Target, a bacterial anti-sigma factor antagonist: MEVIQSIVQNVNVVRLAGDLDGNTAPGVQAQIMTLTSPNVKMILDMSGVSFMSSAGLRMLLVMYRTIMSQSGKVVLVGLSEDIRDTMLMTGFLDFFTYLETLDDGLKTFSL

Starting binder, a nanobody (VHH): QVQLQESGGGLVQAGGSLRLSCKASGITLGSIVVTWYRQAPGKERELVALILPDDLGPTVDSVKGRFTISRDNVQNTVYLEMNNLKPEDTAVYYCNAYDLAIKTLYWGQGTQVTVSS

Structure prediction before any mutation:
Amino acid sequence: MEVIQSIVQNVNVVRLAGDLDGNTAPGVQAQIMTLTSPNVKMILDMSGVSFMSSAGLRMLLVMYRTIMSQSGKVVLVGLSEDIRDTMLMTGFLDFFTYLETLDDGLKTFSL
Amino acid sequence: QVQLQESGGGLVQAGGSLRLSCKASGITLGSIVVTWYRQAPGKERELVALILPDDLGPTVDSVKGRFTISRDNVQNTVYLEMNNLKPEDTAVYYCNAYDLAIKTLYWGQGTQVTVSS
Repeated sequence: MEVIQSIVQNVNVVRLAGDLDGNTAPGVQAQIMTLTSPNVKMILDMSGVSFMSSAGLRMLLVMYRTIMSQSGKVVLVGLSEDIRDTMLMTGFLDFFTYLETLDDGLKTFSL
Repeated sequence: QVQLQESGGGLVQAGGSLRLSCKASGITLGSIVVTWYRQAPGKERELVALILPDDLGPTVDSVKGRFTISRDNVQNTVYLEMNNLKPEDTAVYYCNAYDLAIKTLYWGQGTQVTVSS
């Protein structure tokens, strides 16, 4: 599992690569928490994630609640069909803004 | 056979409280994602809250601070505690359960909540 952070147009772009499960999710959560701040703008790029367990869902929710509690905004991009369907069926997508591509995510923050 | 049964709905005055229950048979709720939805007349069904296997239970902004979701694994039941109810909370409330392992979604029949002003 890799966590790659960069800044694009004042947006924190965090790319995940690997499986998001009970073994990897705690480390990913810890790294993302170091990147949060008041009014943070974040894109979580999931295009490198092919598998996600309930531990991954938990990590996404904790990240979302933390960012929102600091008046930030986070957008998910690059969800695989399987992950998107799981998030849809559980109701999880209702907590997030999700888009197809990184470029689409950047447009959400650019005016 | 899997069955989800909602209960605890009824008529309540604004500012009142209700606790809804979603009791399951044929499936163990403690290891799956359980979700509460509601549907008001003439409106689309909307998410209210969900609860993860480790009992992390977020709510949507419209009910934040008023509603709490919880689980009792001994009773195989998920609860929706609703406080400071408003007329706009009037709806049929449904629970569902999604088993990620077999990718199967189960729905309850719903329970009516009516909040009068």

The site is a largely helical face of the target, where L57, L61, F92 and F95 form a hydrophobic patch bordered by R58, R65 and the stretch from T86 to G91. The binder meets the patch mainly with CDR2 and nearby framework residues, while CDR1 and CDR3 lie against the stretch around target T90. Residues are numbered sequentially along each chain, not by an antibody scheme, and every substitution is in the binder.

All structures and changes in binding come from computer prediction, not laboratory measurement. The starting nanobody is the first working design.

## Variant 1: two tryptophans in CDR3

Y98W+L105W ranks far lower than the working design. Binder Y98 rests on target T86, M89 and T90, while binder L105 only grazes M89. The variant cannot be placed reliably on the target. Two indole rings may overcrowd this edge, though their effects cannot be separated.

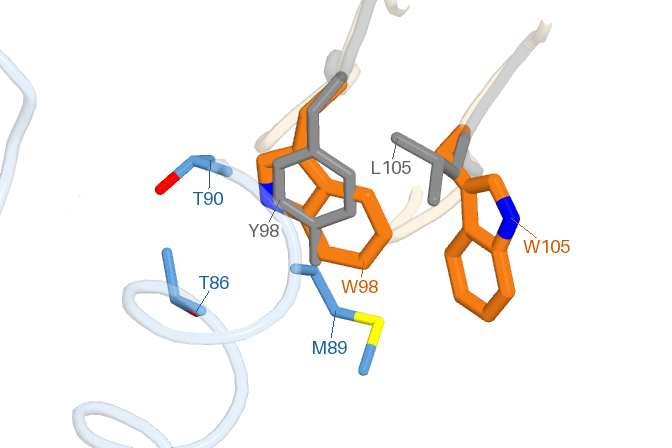
Y98W+L105W beside target T86, M89 and T90, with old side chains gray, new ones orange and target residues blue. Dashes in these pictures mark polar contacts in a single prediction; the description keeps to bonds found in a majority of the models.

## Variant 2: lysine and methionines in CDR2

With L50K+L52M+T59M, predicted affinity falls sharply and the binding mode becomes uncertain. Binder L50 had covered target F92 and F95, binder L52 had met target L57 and R58, and binder T59 had brushed target F95. Burying a lysine against phenylalanines is a plausible cost, but either methionine could contribute.

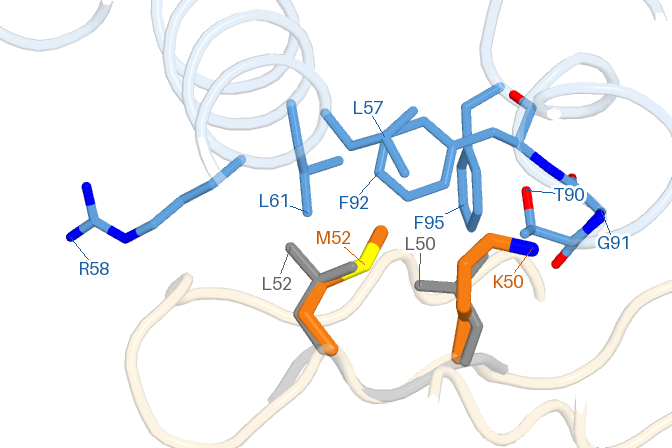
L50K and L52M, laid onto the earlier pose, near target L57, R58, L61, F92 and F95.

## Variant 3: arginine at 98

Y98R alone is far inferior by the score, and no dependable pose emerges. Target T86, M89 and T90 offer methyl groups and a thioether to the tyrosine ring. A flexible, charged arginine probably fits this uncharged surface poorly.

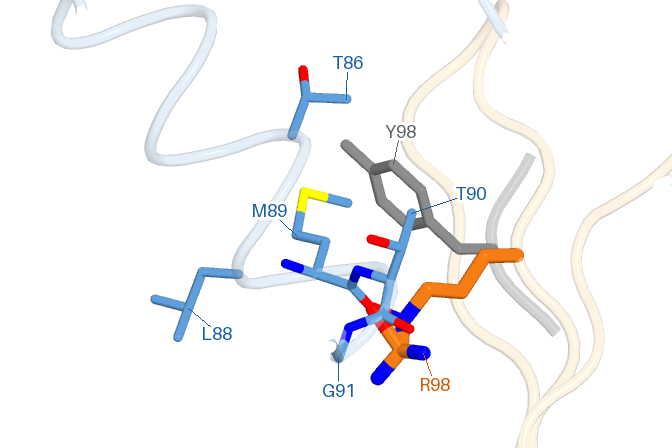
Y98R beside target T86, L88, M89, T90 and G91.

## Variant 4: glutamate at 52

L52E is predicted to bind much worse. The leucine lay against target L57 and R58, and without it the complex is poorly defined. Although an acid might pair with R58, the result suggests that this position needs nonpolar packing more than a complementary charge.

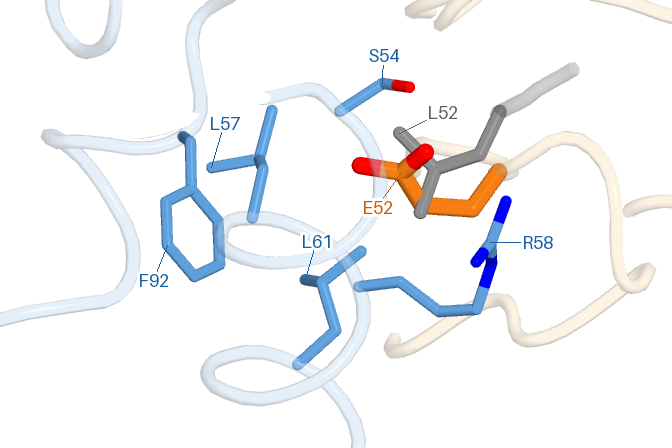
L52E near target S54, L57, R58, L61 and F92.

## Variant 5: serine at 30, glycine at 56

G30S+L56G ranks about level with the working design. Binder position 30 makes no lasting contact in either form. Glycine gives up the leucine's contact with target L61, and several other contacts lapse, but binder P58 reaches target V62 and R65 and the binder T59 backbone hydrogen-bonds to R65. Gains and losses appear to cancel, and the variant is not kept.

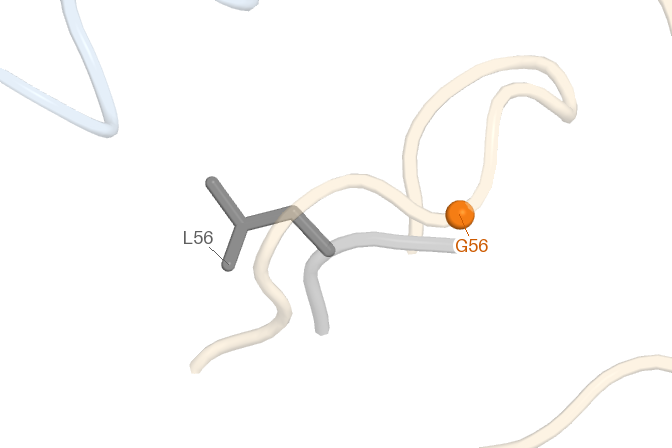
L56G, with the old binder laid onto the new pose and no target residue near enough to draw.

## Variant 6: histidine at 33, tyrosine at 103

V33H+K103Y ranks far lower, with no trustworthy pose. Binder V33 in CDR1 had sat against target T90, and K103 in CDR3 had just reached target D82. Histidine may be too large for the first spot, while tyrosine removes a positive charge near an acid.

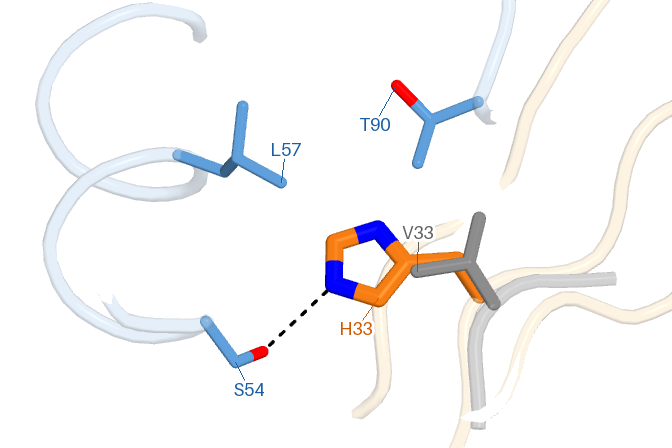
V33H near target S54, L57 and T90.

## Variant 7: threonine at 33, glycine at 98

Predicted affinity drops steeply for V33T+Y98G, and the binder finds no convincing position. Both original side chains touch target T90. Threonine keeps valine's shape but adds polarity, and glycine removes the ring altogether, so this part of the target probably loses much of its cover.

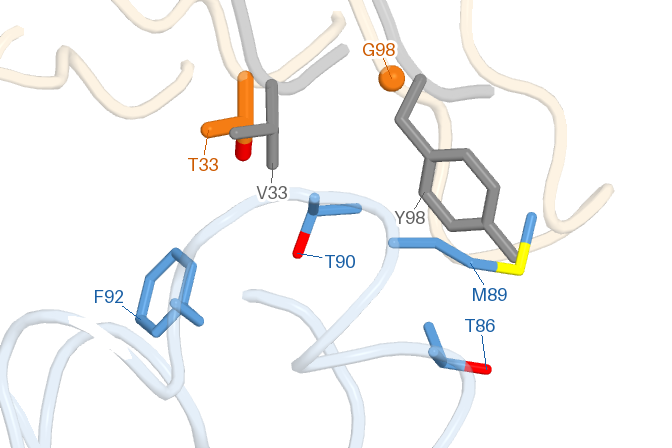
V33T+Y98G beside target T86, M89, T90 and F92.

## Variant 8: positions 33, 53 and 98

V33D+P53M+Y98W is much inferior by the score. It puts a charge where valine met target T90, replaces the rigid proline against target S54, and enlarges the ring beside target M89. With the pose unresolved, no single cause can be assigned.

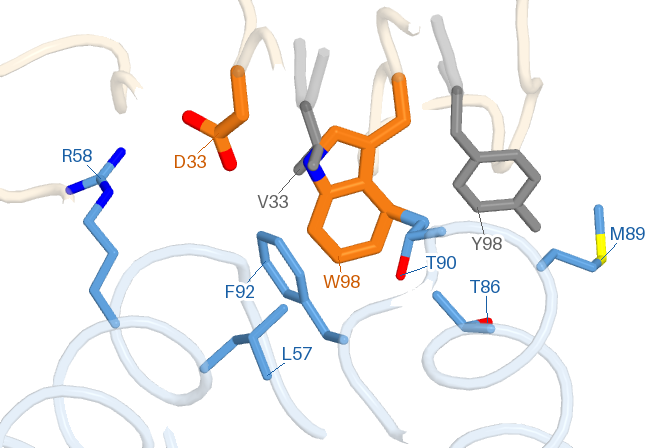
V33D and Y98W near target L57, R58, T86, M89, T90 and F92.

## Variant 9: positions 35, 59 and 100

T35K+T59W+L100F is predicted to bind far worse and gives no reliable complex. Binder T35 had hydrogen-bonded to the target T90 backbone, binder T59 had skimmed target F95, and binder L100 had leaned on target T86. All three replacements are larger, so crowding may compound the loss of the threonine's bond.

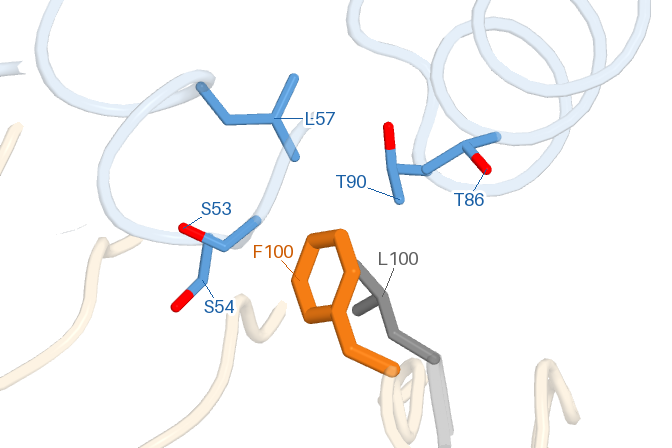
L100F near target S53, S54, L57, T86 and T90.

## Variant 10: tyrosine at 35

T35Y by itself ranks far lower, again without a settled pose. Tyrosine retains a hydroxyl but holds it much farther from the main chain. The hydrogen bond to the target T90 backbone probably depends on threonine's short reach.

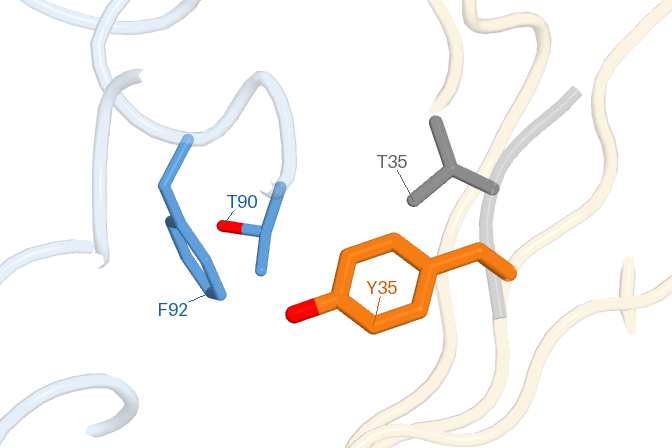
T35Y beside target T90 and F92.

## Variant 11: positions 50, 56 and 100

Predicted affinity falls with L50M+L56D+L100T. Methionine keeps target F92 and F95 and adds G91. Aspartate trades packing on target L61 for a salt bridge with R58, and threonine nearly lets go of target T86. Binder P53 also leaves target S54, and binder P58 leaves target F95. The new contacts, including a backbone bond to target R65, apparently do not repay the lost packing.

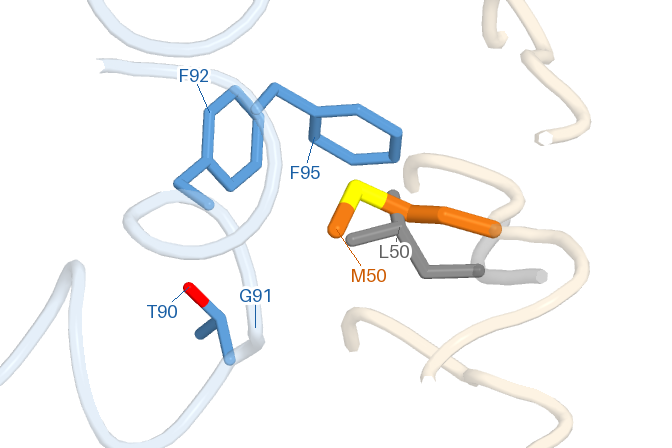
L50M against target T90, G91, F92 and F95.

## Variant 12: leucine at 58

P58L is superior by the score and becomes the working design. Proline touched target L61 and F95; leucine keeps both and extends to Y64 and R65. Binder L100 also gains target S54 and L57. The longer nonpolar side chain likely fills space that the compact ring left open.

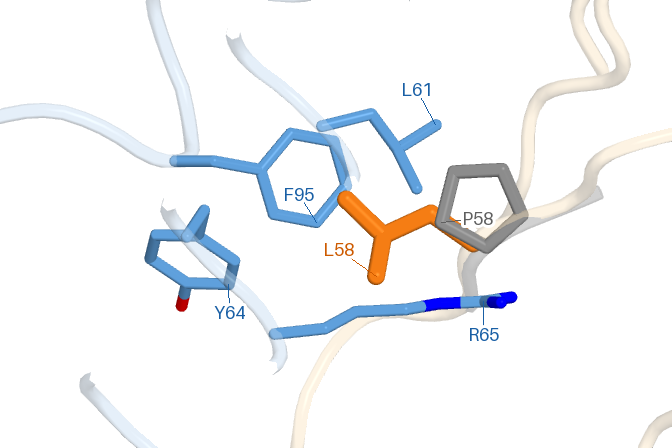
P58L against target L61, Y64, R65 and F95.

## Variant 13: aspartate at 53, valine at 100

Predicted affinity rises with P53D+L100V, and both substitutions are carried forward. Binder position 53 moves from target S54 to a salt bridge with target R58. Valine retains target T86 but releases S54 and L57. Binder V33 gains target F92, while binder L52 loses target L61 and F92. The added charge pair is a plausible benefit, though it is not tested alone.

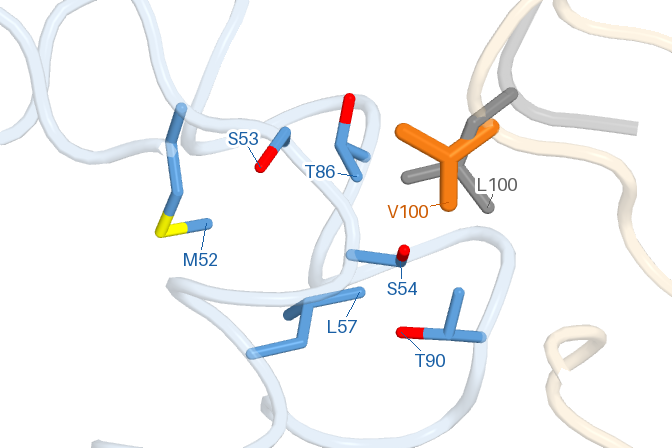
L100V near target M52, S53, S54, L57, T86 and T90.

## Variant 14: positions 33, 54 and 103

V33T+D54N+K103R ranks far below the working design, although each substitution is conservative. Threonine holds target T90 but loses F92, and asparagine forfeits the salt bridge with target R58. Arginine preserves the salt bridge that binder K103 now makes with target D82, so suspicion falls mainly on the first two.

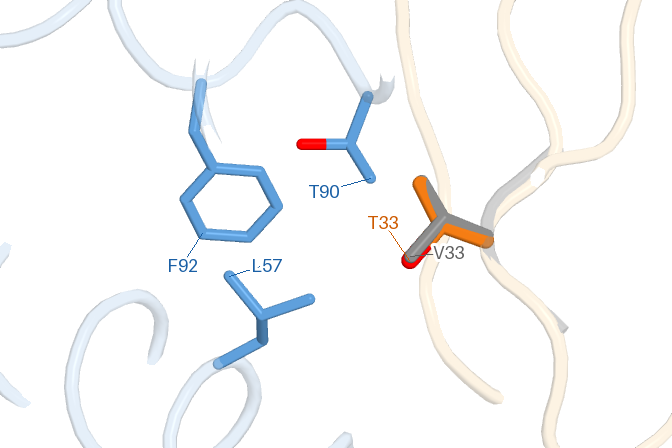
V33T near target L57, T90 and F92.

## Variant 15: asparagine at 57, leucine at 100

G57N+V100L is predicted to bind worse. Asparagine, like glycine, only skirts target L61 and R65, while leucine adds target S53 and S54 to its contact with T86. These contacts do not explain the decline.

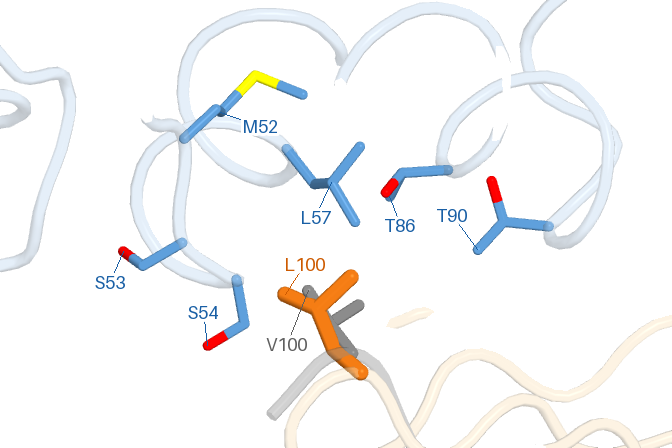
V100L near target M52, S53, S54, L57, T86 and T90.

## Variant 16: asparagine at 98

Y98N is far inferior by the score. Asparagine still touches target M89 and T90 and adds a hydrogen bond to the M89 backbone, but it loses target T86. A new polar bond seems a poor substitute for the tyrosine's broad face.

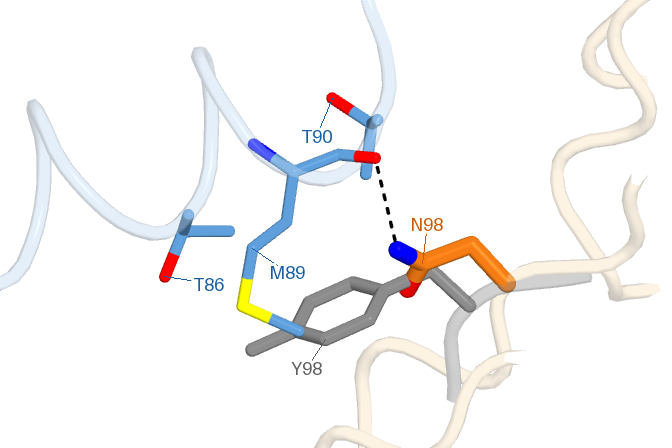
Y98N beside target T86, M89 and T90.

## Variant 17: serine at 57

G57S leaves predicted affinity essentially unchanged and is not adopted. Serine makes the same glancing contact with target L61 and R65 as glycine, suggesting that a small side chain is tolerated here but adds little alone.

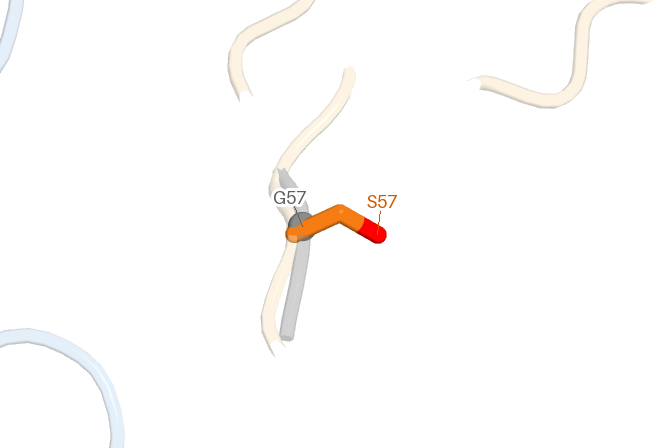
G57S, with no target residue close enough to be shown.

## Variant 18: positions 32, 56 and 57

I32Y+L56G+G57S ranks higher and becomes the working design. Binder position 32 stays clear of the target. Glycine at 56 sheds most of the leucine's contact with target R58, L61 and V62, while the binder S57 backbone now hydrogen-bonds to target R65. Binder L52 regains target L61 and F92, and binder D53 bonds to target S54. Since G57S alone was neutral, the glycine may let CDR2 reseat, though an indirect effect of Y32 remains possible.

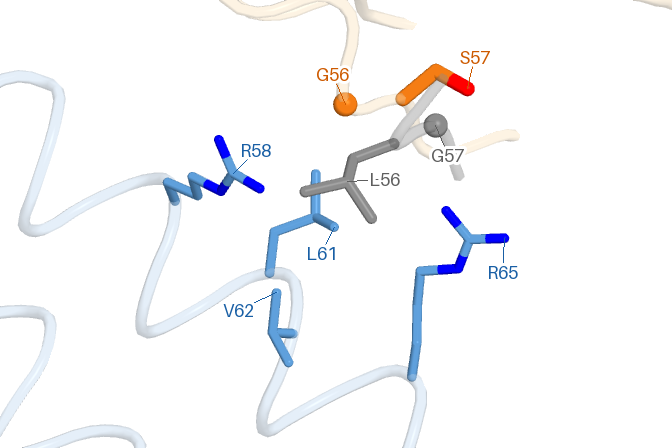
L56G and G57S near target R58, L61, V62 and R65.

## The resulting design

The best design overall carries I32Y+P53D+L56G+G57S+P58L+L100V. It ranks far above the start, and its interface is predicted with confidence.

Final sequence: QVQLQESGGGLVQAGGSLRLSCKASGITLGSYVVTWYRQAPGKERELVALILDDDGSLTVDSVKGRFTISRDNVQNTVYLEMNNLKPEDTAVYYCNAYDVAIKTLYWGQGTQVTVSS

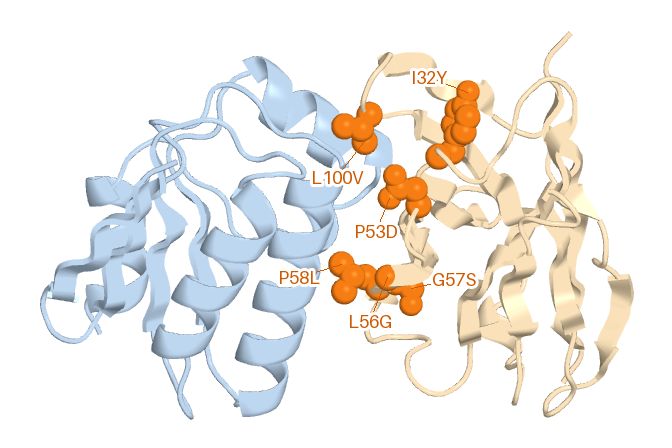
The final complex, with the target pale blue, the binder pale orange and side chains that differ from the start as orange spheres.

## What this target wants

The predictions favor nonpolar cover over the target's hydrophobic patch, supplied by binder L47, L50, L52, L58 and V60. Leucine at 58, reaching target Y64 and R65, is the one gain traced to a single substitution. Around target T90, they favor a small nonpolar residue at binder 33, threonine at 35 for the backbone hydrogen bond, and tyrosine at 98.

Polar groups appear best placed at the rim: binder D53 and D54 by target S54 and R58, the binder S57 backbone by target R65, and binder K103 by target D82. Glycine at 56 and valine at 100 suit the best design, though their support comes only from combinations.

The predictions argue against an acid at binder 52, a bulky residue at 35, and trading the ring at 98 for a charged or small polar side chain. On this surface, a new salt bridge or hydrogen bond is not expected to make up for lost central packing.